# Nanobody mutations at the LuxU interface

The target is the phosphorelay protein LuxU from Vibrio.

Target sequence: MKAVVNTDKIDELSRDIGEENLPMLFSIFIGELVDYAEALANGPTEQSEAEEQLKAISHSLKSSAASFGAERLCEFATRLDARYKTGEPINTDENRETMITCLHITKDEFIKLTE

Starting nanobody, numbered sequentially along the chain: QVQLQESGGGLVQAGGSLRLSCTTSGFTSLIVGVSWFRQAPGEEREFVGRIKLLIGDTRYADSVKGRFTISRDNAKNTFYLQMNSLKTEDTAVYYCAARSISNRGLYWGQGTQVTVSS

In silico complex, binder last:
Amino acid sequence: MKAVVNTDKIDELSRDIGEENLPMLFSIFIGELVDYAEALANGPTEQSEAEEQLKAISHSLKSSAASFGAERLCEFATRLDARYKTGEPINTDENRETMITCLHITKDEFIKLTE
Amino acid sequence: QVQLQESGGGLVQAGGSLRLSCTTSGFTSLIVGVSWFRQAPGEEREFVGRIKLLIGDTRYADSVKGRFTISRDNAKNTFYLQMNSLKTEDTAVYYCAARSISNRGLYWGQGTQVTVSS
Repeated sequence: MKAVVNTDKIDELSRDIGEENLPMLFSIFIGELVDYAEALANGPTEQSEAEEQLKAISHSLKSSAASFGAERLCEFATRLDARYKTGEPINTDENRETMITCLHITKDEFIKLTE
Repeated sequence: QVQLQESGGGLVQAGGSLRLSCTTSGFTSLIVGVSWFRQAPGEEREFVGRIKLLIGDTRYADSVKGRFTISRDNAKNTFYLQMNSLKTEDTAVYYCAARSISNRGLYWGQGTQVTVSS
């Protein structure tokens, strides 16, 4: 199982964008985690819309979670995105609960880094 | 090798101002917090203030709020403690301490003396 956060990736990000920009990016990423968790909890009940929502969130998280070193979240999002591309339905209660849980775990870990 | 070095201490009259510097070197991972502490003779070391670099926020002890300000010069890897409206009770050895993202502990400087005369 991947670590929740890889701080080496945060070191890389800092060097790439400059340390002065980290507070804004941390705020945006943490906000994204909260927003996605809420969206999934309150999402559409129609299967095709819920499927599209989970796919869009998974695809977005592949990129953003990788940049921040959120490796556990990145791994799960990547797995869902790949399954969708093979035509496999991804919107199941299990997958939605797992994504929501991983989003919360990731958010909590990132908040701890700021303390 | 990680090092912190304080400078800028000295003698100043009550009501005056002084700026301390903390120069960092040898860090291989991101510095996420820098704190200032002080210790008067016969006293326990006291927290003065902290800058939390990942969220861009600062926190100060009640005894120095409104008088002291922490800031950073990113180009020089230097942190400052600006001390205004100094009182004789601010007399102490001042220490900076830093925490990196990869390390749970603090790296400490050797301290700089501040003496506030009446």

All structures and binding changes described here are computed predictions, not experimental observations.

## Threonine in place of Leu54

Threonine in place of Leu54, in the nanobody's CDR2, is predicted to be very damaging. The leucine lies against the target's helical residues Leu22, Phe26, Leu113 and Thr114, whereas the mutant cannot be placed reliably. Threonine is probably too short and polar for this largely hydrophobic patch.

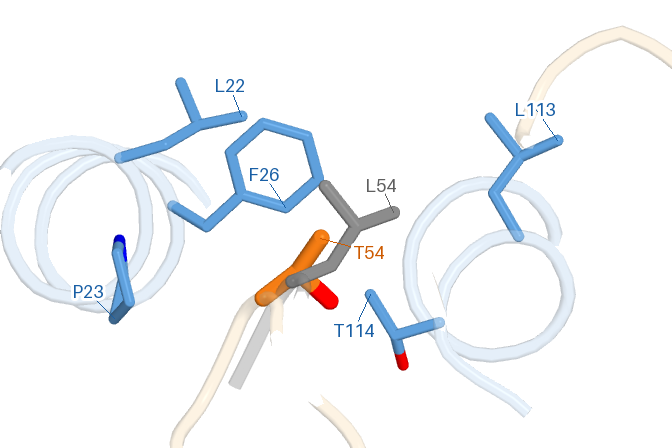
Threonine (orange) replaces Leu54 (gray), with target residues Leu22, Phe26, Leu113 and Thr114 in blue. Dashes in these pictures mark polar contacts in a single prediction; the text follows the consensus of the predictions, so the two can differ.

## Phenylalanine in place of Leu54

With phenylalanine in place of Leu54, the predicted effect is strongly negative. No convincing binding geometry replaces leucine's fit around target Leu22 and Phe26. Hydrophobicity alone seems insufficient, perhaps because the ring is too bulky.

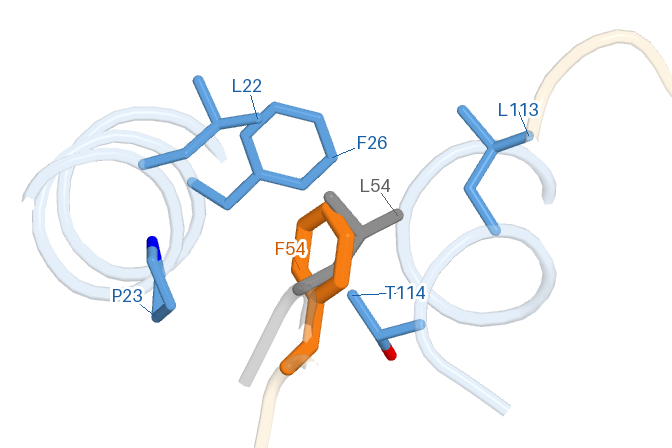
Phenylalanine replaces Leu54 near target Leu22, Phe26, Leu113 and Thr114.

## Leucine in place of Ile101

In CDR3, leucine in place of Ile101 is predicted to improve binding, making this candidate the best design so far. Leucine keeps isoleucine's contacts with target Thr7 and Ile10 and also reaches Leu113, plausibly because it branches farther from the backbone. Elsewhere, binder Ser29 gains a hydrogen bond to target Asp11, while binder Leu30 and Leu54 lose touch with target Ser14 and Leu113, respectively.

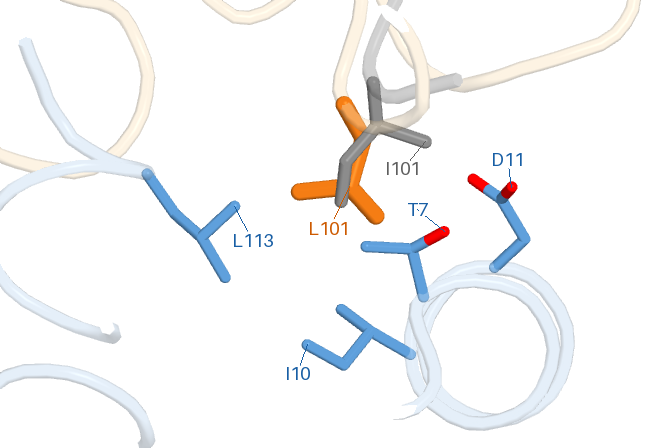
Leucine replaces Ile101 beside target Thr7, Ile10, Asp11 and Leu113.

## Glutamine in place of Arg104

Glutamine in place of Arg104, also in CDR3, is predicted to impair binding. Arginine only grazes target Lys112, and glutamine makes no lasting contact, although binder Leu54 regains target Leu113. These contacts do not explain the loss. Arginine stays.

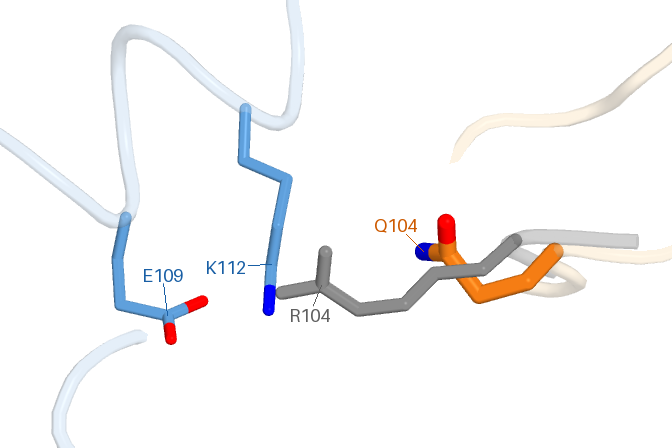
Glutamine replaces Arg104, shown with target Glu109 and Lys112.

## Isoleucine in place of Leu54

The predicted effect of isoleucine in place of Leu54 is sharply negative. Leucine's packing against target Leu22, Phe26 and Thr114 gives way to an uncertain complex. Since even an isomer cannot stand in, the patch appears to select for shape.

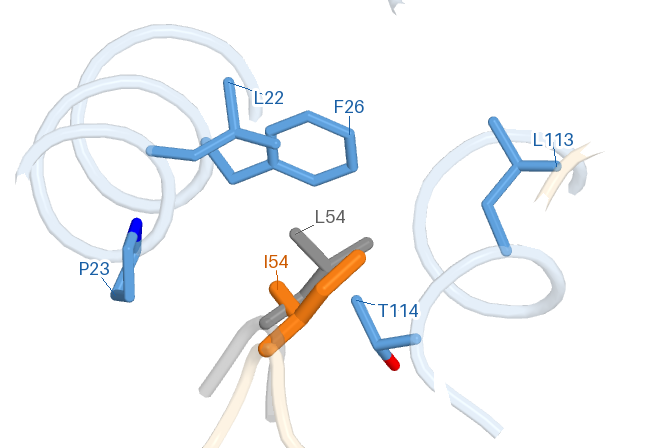
Isoleucine replaces Leu54 near target Leu22, Phe26 and Thr114.

## Leucine in place of Ile55

Next door in CDR2, leucine in place of Ile55 is predicted to be highly damaging. Isoleucine rests on target Thr114, but this candidate finds no dependable orientation. Branching at the beta carbon, which leucine lacks, may help shape the loop or its contact.

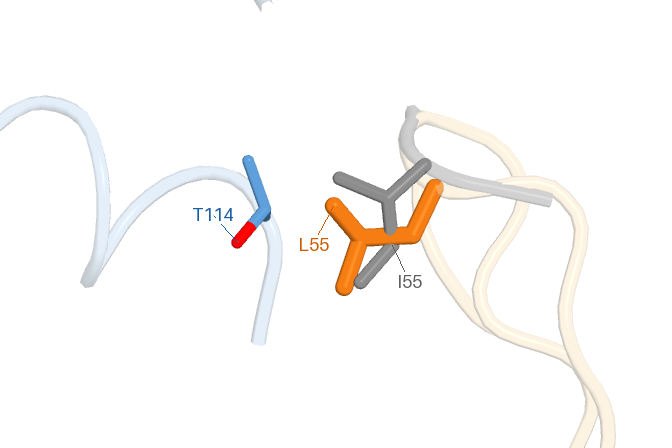
Leucine replaces Ile55 beside target Thr114.

## Tyrosine, histidine and aspartate in place of Ser29, Arg99 and Arg104

Tyrosine in place of Ser29 in CDR1, with histidine in place of Arg99 and aspartate in place of Arg104 in CDR3, is predicted to impair binding severely. The serine hydrogen-bonds to target Asp11, and the arginines brush target Glu115 and Lys112, respectively. The mutant has no trustworthy placement. Losing the hydrogen bond or positive charge near acidic residues could matter, but no mutation can be singled out.

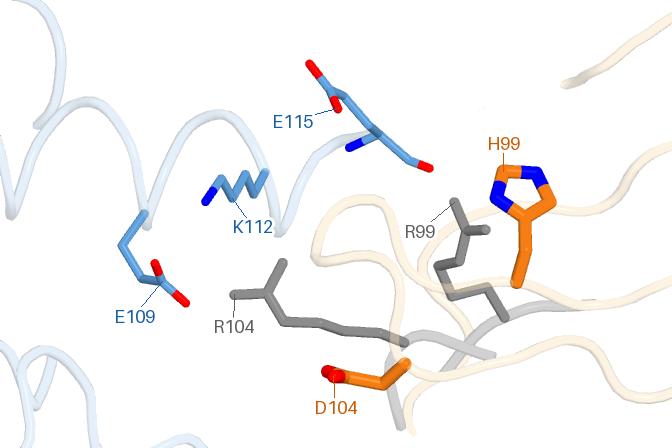
Aspartate replaces Arg104 and histidine replaces Arg99, overlaid on the earlier design's pose with target Glu109, Lys112 and Glu115.

## Threonine in place of Lys52

Threonine in place of Lys52, in CDR2, has a negative predicted effect. Lysine lies against Glu115, the last residue of the target chain, and without it the binding mode is unclear. A short, neutral side chain presumably suits this acidic site less well.

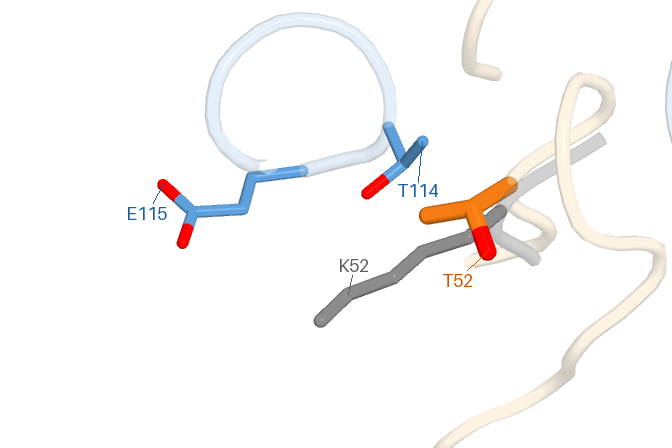
Threonine replaces Lys52 near target Thr114 and Glu115.

## Asparagine in place of Leu101

A candidate with asparagine in place of Leu101 is predicted to have greatly impaired binding. Leucine spans target Thr7, Ile10 and Leu113, while asparagine leaves the complex poorly defined. The two are similar in outline, so putting a polar amide against nonpolar groups is the likely cost.

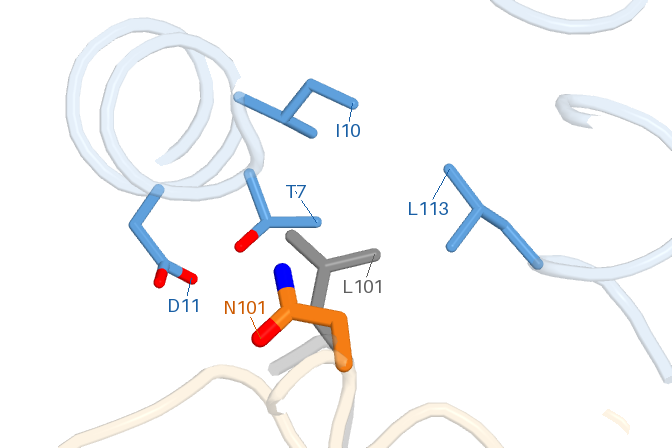
Asparagine replaces Leu101, superimposed on the earlier design's pose with target Thr7, Ile10 and Leu113.

## Isoleucine, proline and threonine in place of Leu30, Ser100 and Leu106

Together, isoleucine in place of Leu30, proline in place of Ser100 and threonine in place of Leu106 are predicted to be advantageous, and all are carried forward. In CDR1, residue 30 keeps its backbone hydrogen bond to target Asp11 and its packing against Glu19, and recovers contact with Ser14. Neither CDR3 position touches the target consistently, before or after. Closer packing or a loop stiffened by proline might help, but the contributions cannot be separated.

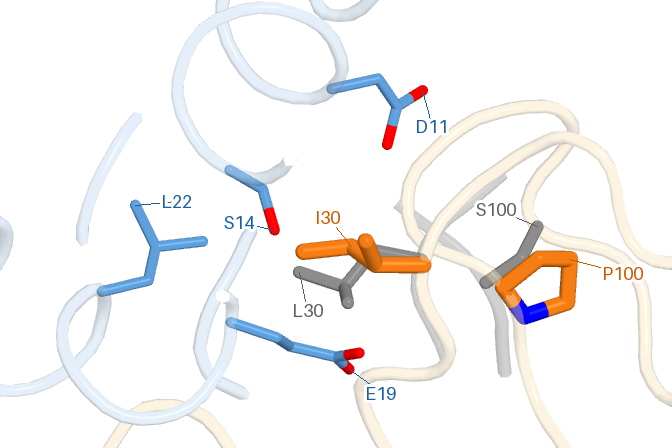
Isoleucine replaces Leu30 and proline replaces Ser100, shown with target Asp11, Ser14, Glu19 and Leu22.

## Valine in place of Ile55

Valine in place of Ile55 is predicted to be tolerated, with essentially no change. It meets target Thr114 as isoleucine does, suggesting that their shared beta branch matters more than the extra carbon. The best design so far keeps isoleucine.

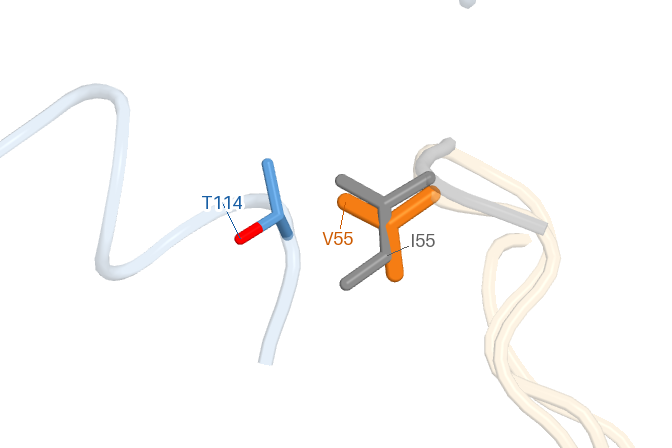
Valine replaces Ile55 beside target Thr114.

## Histidine in place of Lys52

For histidine in place of Lys52, the predicted effect is strongly negative. Where lysine leans on target Glu115, histidine yields no reliable arrangement. Like threonine, it probably lacks the reach and dependable positive charge this site favors.

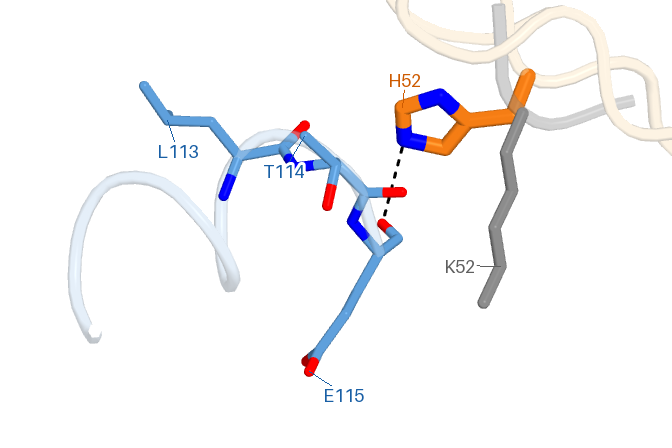
Histidine replaces Lys52 near target Leu113, Thr114 and Glu115.

## Lysine in place of Ile30

Putting lysine in place of Ile30 is predicted to be severely damaging. Isoleucine sits against target Ser14 and Glu19, with a backbone hydrogen bond to Asp11, while the mutant's position is unresolved. Despite the acidic neighbors, this spot seems to prefer a compact hydrophobic side chain.

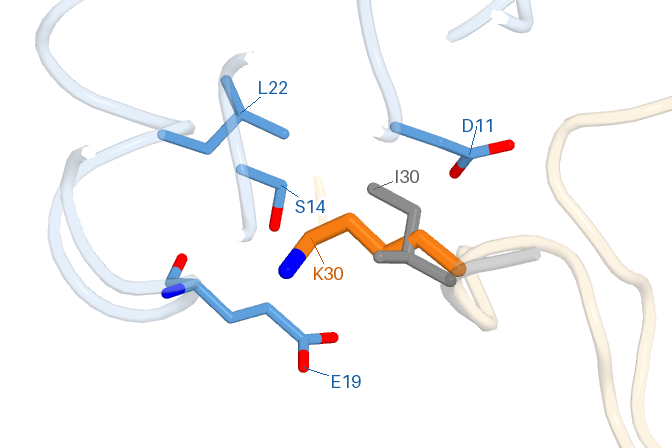
Lysine replaces Ile30, overlaid on the earlier design's pose with target Asp11, Ser14 and Glu19.

## Lysine in place of Ser29, histidines in place of Ile31 and Arg99

Combining lysine in place of Ser29 with histidines in place of Ile31 and Arg99 is predicted to impair binding greatly. Beforehand, Ser29 hydrogen-bonds to target Asp11, while Ile31 in CDR1 and Arg99 only skim target Glu19 and Glu115, respectively. Afterwards, no credible complex emerges. The earlier damaging combination also altered Ser29 and Arg99, which casts suspicion on those changes without isolating either.

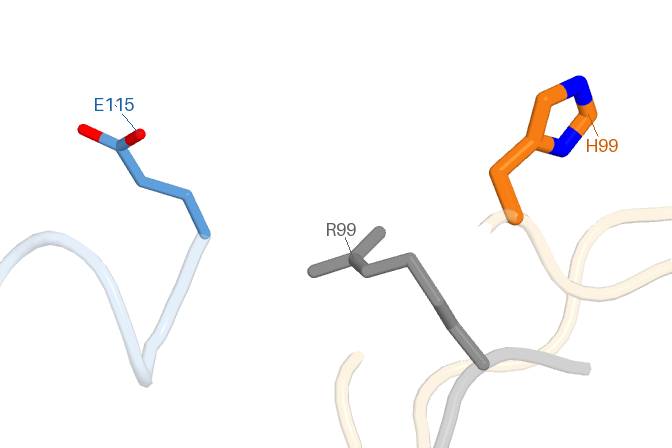
Histidine replaces Arg99, superimposed on the earlier design's pose with target Glu115.

## Glutamine in place of Ile55

Glutamine in place of Ile55 has a large negative predicted effect. Isoleucine's contact with target Thr114 has no clear counterpart, as the candidate cannot be positioned with confidence. Glutamine is polar and lacks a beta branch, consistent with a preference for isoleucine or valine here.

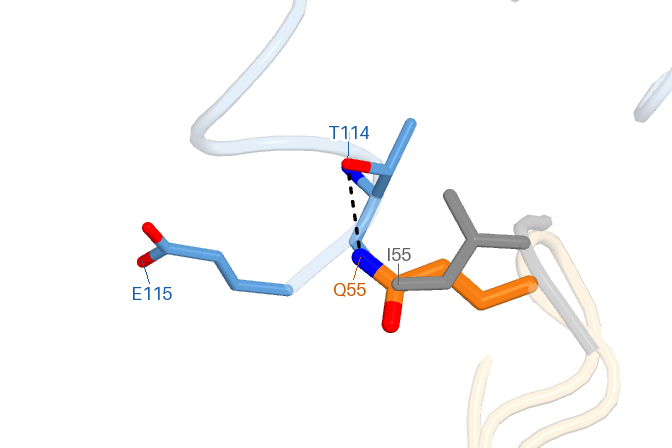
Glutamine replaces Ile55 near target Thr114 and Glu115.

## Arginine in place of Gly33

Arginine in place of Gly33, in CDR1, is predicted to improve binding and is kept. Glycine has no persistent target contact, whereas arginine lies against target Glu115, forms a salt bridge with it and hydrogen-bonds to its backbone. Binder Lys52 also gains a salt bridge to Glu115, and binder Arg104 a hydrogen bond to the backbone of target Leu113. The long, positive side chain probably helps secure the target's acidic end.

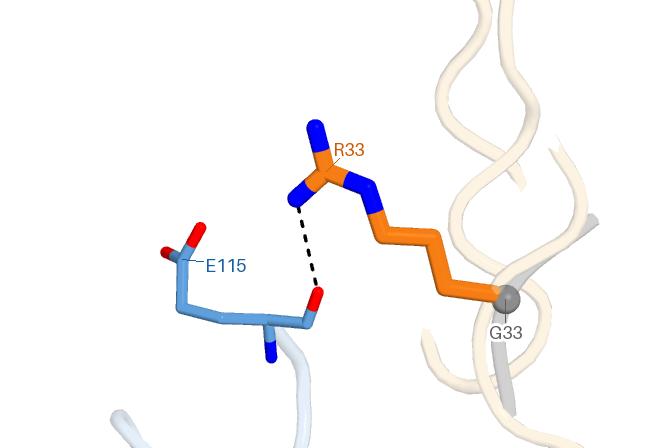
Arginine replaces Gly33 beside target Glu115.

## The design with Ile30, Arg33, Pro100, Leu101 and Thr106

The best design overall is: QVQLQESGGGLVQAGGSLRLSCTTSGFTSIIVRVSWFRQAPGEEREFVGRIKLLIGDTRYADSVKGRFTISRDNAKNTFYLQMNSLKTEDTAVYYCAARPLSNRGTYWGQGTQVTVSS

Its predicted binding is greatly improved over the starting nanobody, with moderate confidence in the modelled interface.

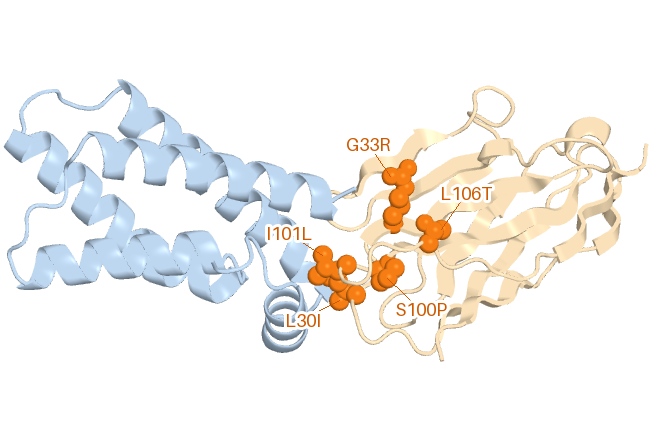
The whole final complex shows the target in pale blue, the binder in pale orange and side chains that differ from the start as orange spheres.

## What LuxU wants from a binder

Against the target's helices, the predictions favor precisely shaped aliphatic side chains. Binder Leu54 covers target Leu22, Phe26 and Thr114, and binder Leu101 covers Thr7, Ile10 and Leu113. Isoleucine or valine suits position 55, against target Thr114. Isoleucine at 30, adopted only in combination, meets target Glu19 and keeps the backbone hydrogen bond to Asp11.

Around these, the predictions favor long basic side chains and hydrogen-bond donors. Binder Arg33, Lys52 and Arg99 gather around target Glu115, and binder Arg104 bonds to the backbone of target Lys112 and Leu113. Framework Arg72 forms a salt bridge with target Glu19. Binder Ser29 and Ser102 hydrogen-bond to target Asp11, with Ser102 also reaching Thr7.

The predictions argue against resizing or reshaping Leu54, losing the beta branch at 55, putting a polar amide at 101, and exchanging Lys52 or Arg104 for shorter, largely neutral residues. They favor added positive charge selectively: arginine at 33 is predicted to help, whereas lysine at 30 is predicted to be very damaging despite the acidic target residues nearby.